The target is a Transposase IS200-like domain-containing protein from Bacteroidota.

Target sequence: MTIRRELETTAGIFFITFTCYSWLPLFTITDGYGLVYKQFDVLRSEQHAIVGYVTMPNHVHVLVSFTGQVNSINSRIGTLKRFLAYDLVKLLKLRKEIVVLQYLADGVNTYDRKKGKLHEVFEPSFDIKQCYTTRFLKQKLEYIHANPCRGKWRLCVSPEEYVHSSANYYLTGQPGIYRVRHYLDL

Starting minibinder: MKHKVDPEVIADRVTKTITAGINAVIKKDGSTPEEDEKAFRKLLIKLRVAEVWVGEQVKLYLRQLQ

The predicted pose of the binder on its target:
Amino acid sequence: MTIRRELETTAGIFFITFTCYSWLPLFTITDGYGLVYKQFDVLRSEQHAIVGYVTMPNHVHVLVSFTGQVNSINSRIGTLKRFLAYDLVKLLKLRKEIVVLQYLADGVNTYDRKKGKLHEVFEPSFDIKQCYTTRFLKQKLEYIHANPCRGKWRLCVSPEEYVHSSANYYLTGQPGIYRVRHYLDL
Amino acid sequence: MKHKVDPEVIADRVTKTITAGINAVIKKDGSTPEEDEKAFRKLLIKLRVAEVWVGEQVKLYLRQLQ
Repeated sequence: MTIRRELETTAGIFFITFTCYSWLPLFTITDGYGLVYKQFDVLRSEQHAIVGYVTMPNHVHVLVSFTGQVNSINSRIGTLKRFLAYDLVKLLKLRKEIVVLQYLADGVNTYDRKKGKLHEVFEPSFDIKQCYTTRFLKQKLEYIHANPCRGKWRLCVSPEEYVHSSANYYLTGQPGIYRVRHYLDL
Repeated sequence: MKHKVDPEVIADRVTKTITAGINAVIKKDGSTPEEDEKAFRKLLIKLRVAEVWVGEQVKLYLRQLQ
């Protein structure tokens, strides 16, 4: 029972990564972290759960538990990215980020430009991996929570200090700025 | 005691970024005006990113002093 339930709780959990165009720190430039939470709320309104996340200046990692049979997770994430991109462009315009906006406009390929696309906000690809085991899920949680503590974008000393991740919740039990659903409570 | 941020490392990275961007623009023999303008915009975006990065390093440094 316990072993079967553990496997079943991870069956619909996917590790998703998407990245700002050219790895630009658009979330920091716009202070647009709230836009990511808005899109998480849309997923939750569709009865999906946010299990863990980190929003770095230039990319997002999120663990989502999809409820029911979603026709295409790839398509759903593509839609999320599209709406997030529109909102990011609005913030860039409001903040008068002319150089950034021109750079994003220059990034649109000929095919997409002919279809009316004005800005390339995200790298066109994104990574989706199903979390088939609790071990893999925990490995990804640890990986994403450590992200702000290393590399070029070192933003904190310890994972729980970073405001835009689920680390504080998982490490201390205290709610972070955006409440996630613990994978054991699914 | 442990300072994760070193002002000399920040200064060095900014200087190298600016120098690389300027050199890329200057060394474009035979380039078109459109290519020159694109190289200049790439320099400007690199400077914007460096500014953002420095801001985050300063924030981290100040938090560690508390």

All structures and binding changes described here are computational predictions, not experimental observations.

## Variant 1

Problem: What happens when the starting design takes V49D+R63Y, both in its second helix?

Solution: The pair is predicted to be very harmful. In the parent, the best design so far, V49 rests against target P25 and R63 hydrogen-bonds to the backbone of target L155. The variant has no reliable pose. Putting a charge against nonpolar proline may be costly, but either swap could be responsible.

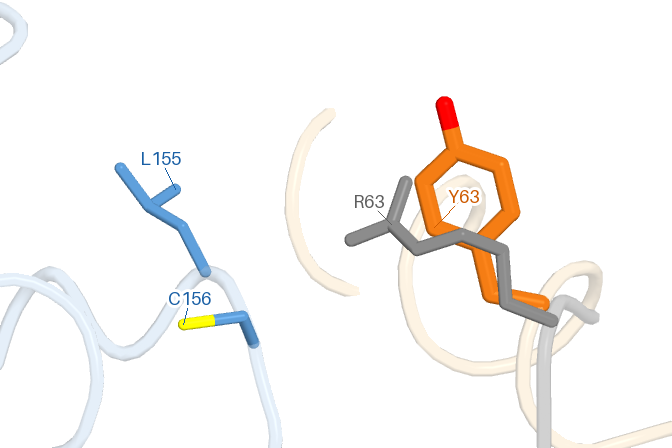
R63Y near target L155 and C156, with the variant laid onto the parent's pose; close-ups show the old side chain gray, the new one orange and target residues blue. Dashes in these pictures mark polar contacts in a single prediction; the discussion ignores those that don't recur across predictions.

## Variant 2

Problem: How does K4Q+K42R fare, in the binder's opening loop and second helix?

Solution: It is predicted to be harmless, with no gain either, so the parent stays. K4 lay against target V157, whereas Q4 hydrogen-bonds to target R154. Position 42 only grazes target Y103 as lysine or arginine, and binder I45 loses touch with target L24. A new hydrogen bond does not guarantee progress.

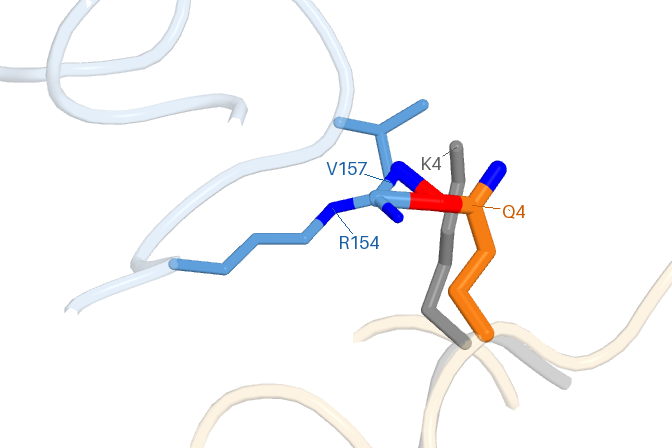
K4Q with target R154 and V157.

## Variant 3

Problem: What does R48N+V49Y do to the middle of the second helix?

Solution: It is expected to reduce affinity sharply, and the binder cannot be placed with confidence. Short, neutral asparagine cannot reproduce the salt bridge from R48 to target E97, and tyrosine may be too bulky for valine's place against target P25.

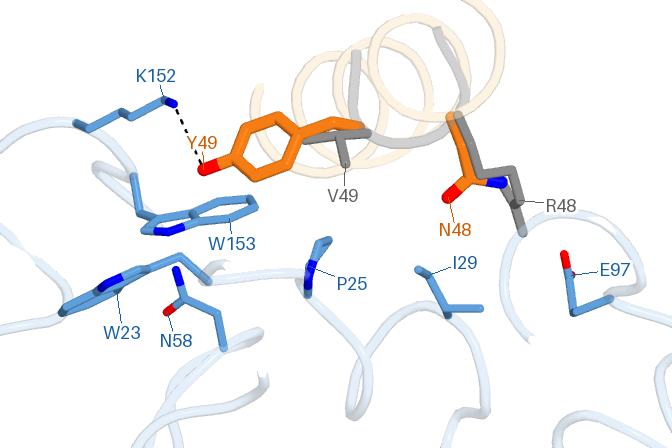
R48N+V49Y with surrounding target residues, including P25, E97 and W153.

## Variant 4

Problem: What follows from two smaller side chains in the second helix, R41T+W53V?

Solution: The variant comes out level in the prediction and is not kept. T41 retains arginine's contact with target Q102 and adds target Y103. V53 still meets target W153 but gives up tryptophan's packing and backbone hydrogen bond with target K152. Binder Q57 also loses its hydrogen bond to the backbone of target R154. These losses may be cheap, or position 41 may offset them.

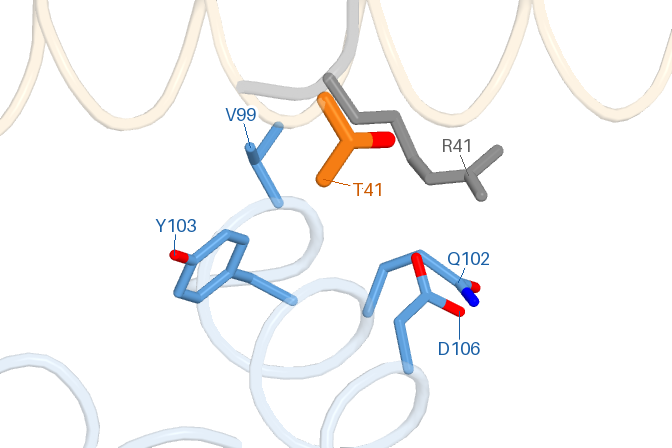
R41T with target V99, Q102, Y103 and D106.

## Variant 5

Problem: How does the second helix respond to a pair of asparagines, R48N+Q57N?

Solution: This variant falls far behind in the prediction, with no dependable pose. The swaps remove the charge that pairs with target E97 and shorten the side chain that reaches the backbone of target R154. R48N is shared with variant 3, which casts suspicion on it, although it is never tested alone.

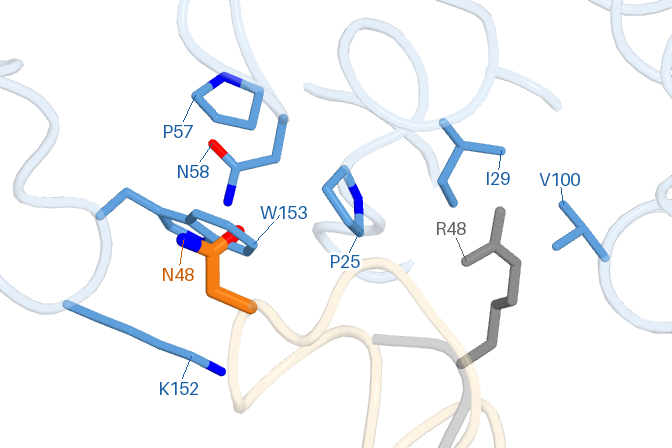
R48N near target P25, I29, V100 and W153, with the variant laid onto the parent's pose.

## Variant 6

Problem: What is the effect of H3Y+I45V, in the opening loop and second helix?

Solution: It is expected to enhance affinity and becomes the parent. H3 had no stable partner, while Y3 lies against target R154, and aromatic rings generally suit arginine's flat, charged end. The smaller V45 keeps target L24, V99 and Y103 but releases V100. Binder K42 now meets target Y103, and binder R13 approaches the like-charged target K152. The tyrosine is a plausible contributor, though the credit cannot be divided.

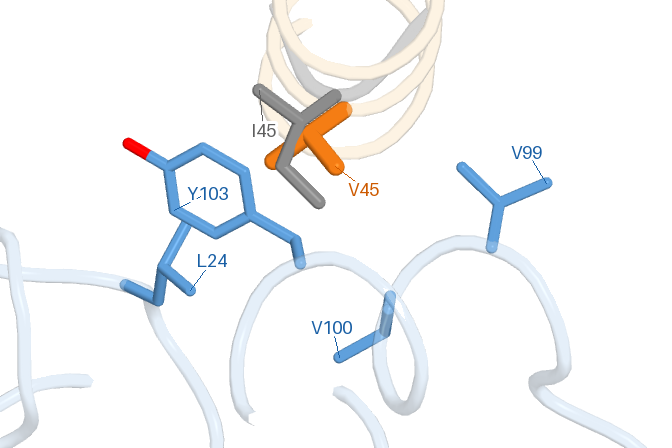
I45V with target L24, V99, V100 and Y103.

## Variant 7

Problem: Where does R41Y+L60Q, with both swaps in the second helix, stand against this parent?

Solution: It comes out behind in the prediction. In this parent, R41 touches target Q102 and forms a salt bridge with target D106; Y41 keeps Q102 but trades the bridge for target V99. L60 spans target R154, L155 and C156, while Q60 loses R154, and the nearby backbone hydrogen bond from binder Q57 disappears. Polar glutamine may cover this loop less well than leucine.

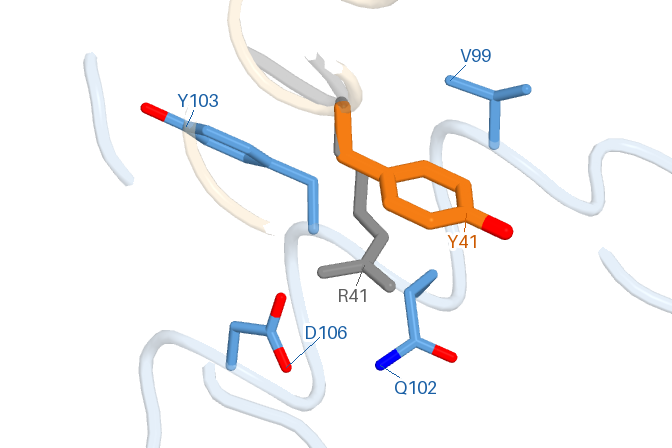
R41Y with target V99, Q102, Y103 and D106.

## Variant 8

Problem: What comes of R41L+A50I, two hydrophobic swaps in the second helix?

Solution: The pair is predicted to be helpful, and both swaps join the parent. L41 forfeits the salt bridge to target D106 but nestles against target V99, Q102 and Y103, a partly nonpolar patch that seems to suit leucine. Position 50 has no lasting target contact before or after. That makes R41L the likelier cause, though I50 could act through the binder's own fold.

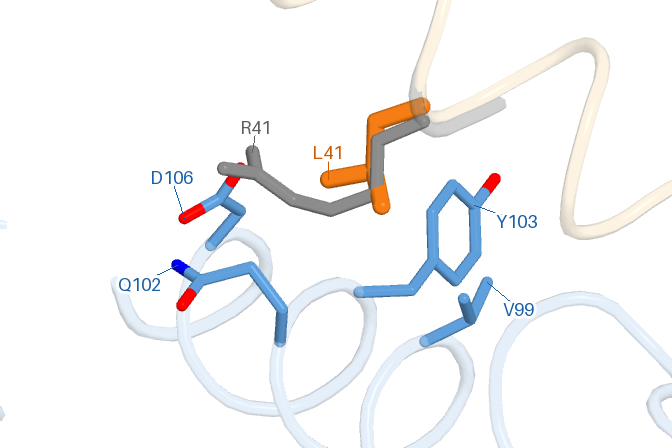
R41L with target V99, Q102, Y103 and D106.

## Variant 9

Problem: What does D6N+P7L do where the opening loop enters the first helix?

Solution: Predicted affinity is about unchanged, and the parent is retained. Neither position holds a steady contact with the target in either design, which probably explains the tolerance.

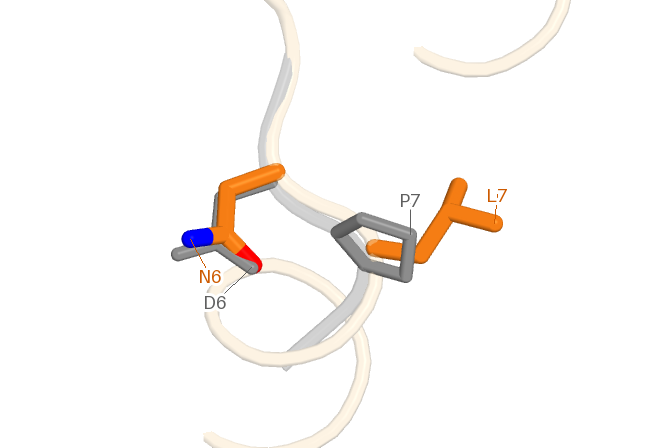
D6N+P7L, with no target residue close enough to draw.

## Variant 10

Problem: How does R13E+L41F fare, with a charge reversal in the first helix and an aromatic ring in the second?

Solution: It is expected to reduce affinity. E13 turns the like-charge encounter with target K152 into a salt bridge, which looks attractive. However, F41 touches target V99 and Q102 without reaching Y103, just as Y41 did. A ring may fit this patch poorly, and the new bridge does not rescue the pair.

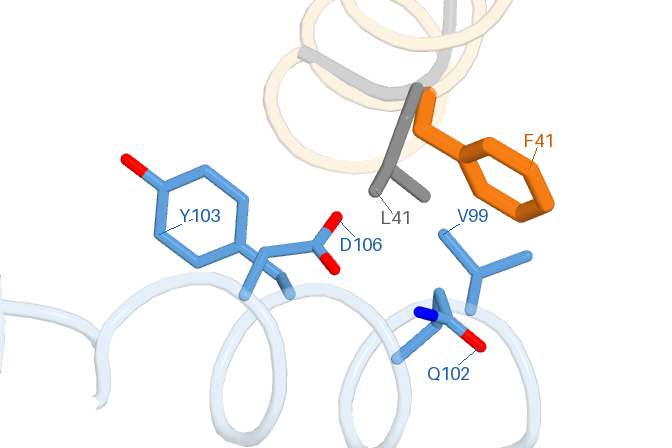
L41F with target V99, Q102, Y103 and D106.

## Variant 11

Problem: What happens with Y3Q+Q57W, in the opening loop and second helix?

Solution: The prediction puts it behind the parent. Q3 only brushes target R154, where tyrosine packed, and W57 has no stable contact to replace glutamine's hydrogen bond to that residue's backbone. Binder L60 also slips off target L155. A looser grip on this target loop is the likely cause.

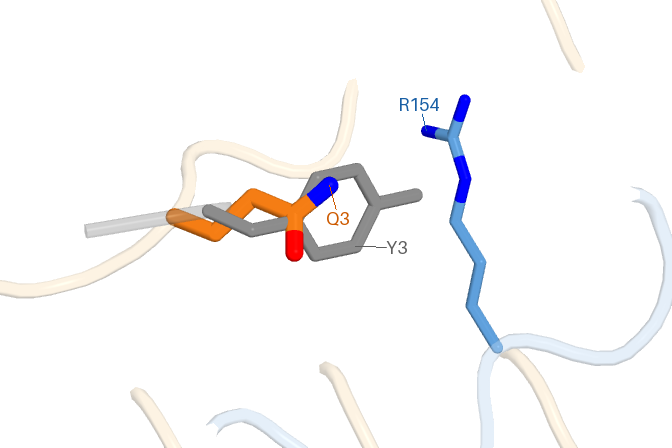
Y3Q with target R154.

## Variant 12

Problem: What is the result of V45I+E56M, which restores the original isoleucine and adds a methionine to the second helix?

Solution: The combination is predicted to be harmful. In this parent V45 touches only target Y103; I45 adds target V99 and V100, while binder L41 loses V99. M56 keeps glutamate's contacts with target T28 and L155 and adds target P57 and W153. The broader contact does not explain the setback, though the result is consistent with valine being preferable at 45.

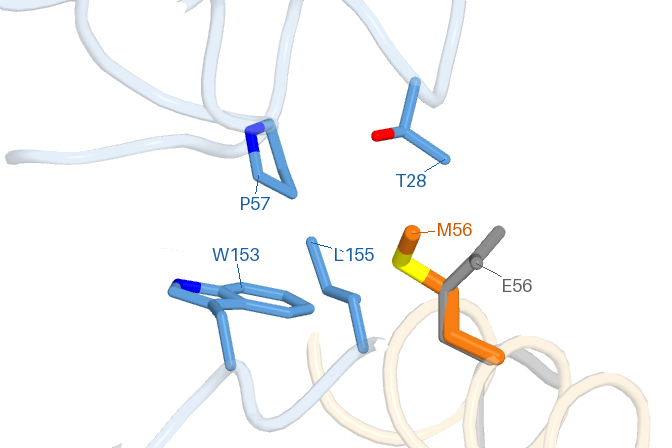
E56M with target T28, P57, W153 and L155.

## Variant 13

Problem: How does the design respond to L44N+R48Q, a turn apart in the second helix?

Solution: A large drop in affinity is expected. N44 hardly reaches target V99, which leucine covered, and Q48 offers target E97 a neutral hydrogen bond in place of a salt bridge. Farther away, binder Y3 and R13 lose target R154 and K152. The result again suggests that the charge at 48 matters, though lost hydrophobic packing may share the blame.

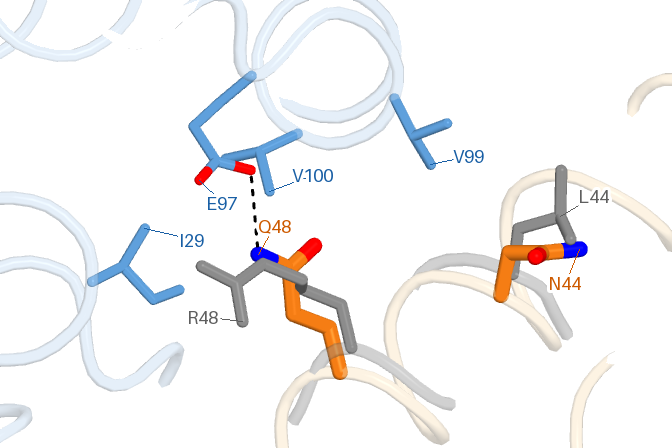
L44N+R48Q with target I29, E97, V99 and V100.

## Variant 14

Problem: What do two phenylalanines, Y3F+L60F, do in the opening loop and late in the second helix?

Solution: They come out behind in the prediction. Both positions let go of target R154 and touch target V157 instead, with F60 still against target L155 and C156. Hydrophobic contact with V157 appears to be a poor substitute for packing around R154.

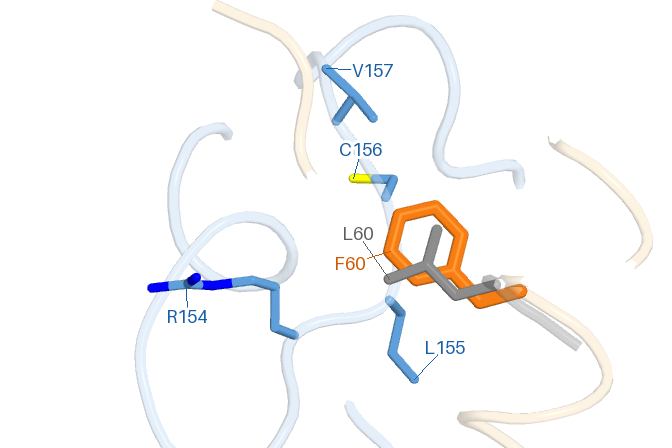
L60F with target R154, L155, C156 and V157.

## Variant 15

Problem: What if the same loop swap is paired with one midway along the second helix, as Y3F+W53F?

Solution: This is predicted to be harmful. F3 has no steady partner, and binder L60 also loses target R154. F53 stays against target W153 but leaves target K152, lacking tryptophan's ring NH to bond with its backbone. Since variant 4 tolerated a similar loss at 53, the missing tyrosine hydroxyl may matter more.

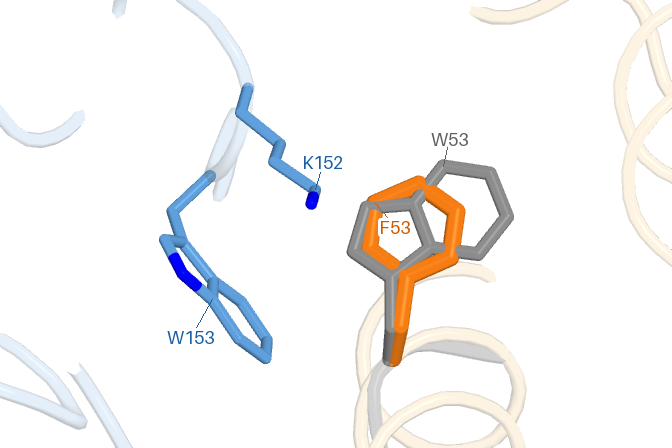
W53F with target K152 and W153.

## Variant 16

Problem: How does Y3A+V49T fare, in the opening loop and second helix?

Solution: It is expected to reduce affinity, so the parent stays. A3 still touches target R154 and T49 still meets target P25, but alanine offers much less surface, and threonine sets a polar hydroxyl near proline. Binder W53 also stops packing against target K152. Keeping the same partners may not be enough when the chemistry changes.

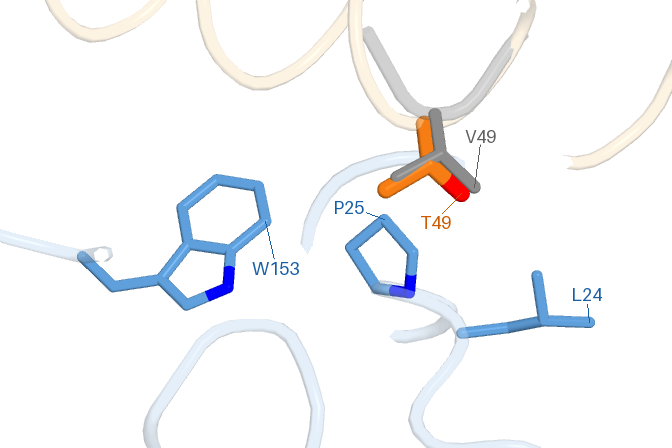
V49T with target L24, P25 and W153.

## What the target wants

The best design is variant 8, which carries H3Y+R41L+I45V+A50I. It comes out ahead of the start in the prediction, with a confidently modelled interface.

Final sequence: MKYKVDPEVIADRVTKTITAGINAVIKKDGSTPEEDEKAFLKLLVKLRVIEVWVGEQVKLYLRQLQ

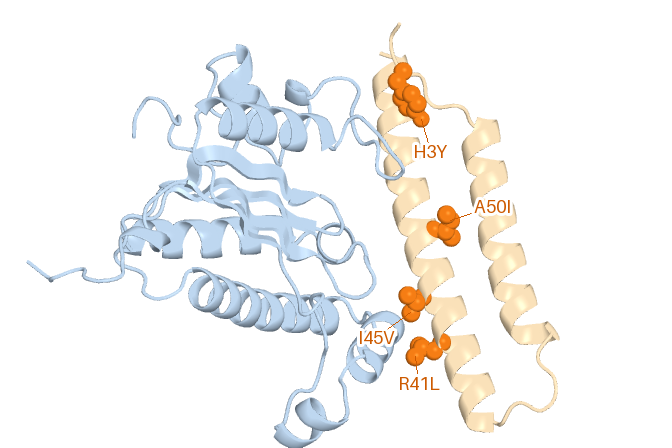
The whole final complex, with the target pale blue, the binder pale orange and side chains that differ from the start as orange spheres.

The binder's second helix carries most of the interface, and because swaps came in pairs, each positional preference is an inference. The predictions favor aliphatic side chains, L41, L44 and V45, against the target helix bearing V99, Q102 and Y103. They also favor arginine at 48 opposite target E97, as every variant without it falls far behind. Small, nonpolar V49 suits target P25, and the untested V52 lies against target P25, T28 and W153.

Along the target loop from K152 to C156, the predictions favor tyrosine at 3 and leucine at 60, both against target R154. Binder E56 packs against target T28 and L155. Binder W53, Q57 and R63 donate hydrogen bonds to the loop's backbone, although those from 53 and 57 are lost in one variant without a net penalty.

The predictions argue against neutral residues at 48, polar ones at 44, 49 or 60, aromatic rings at 41 or 60, and any of the tested replacements for Y3. Extra contacts or a new salt bridge do not by themselves make a better design.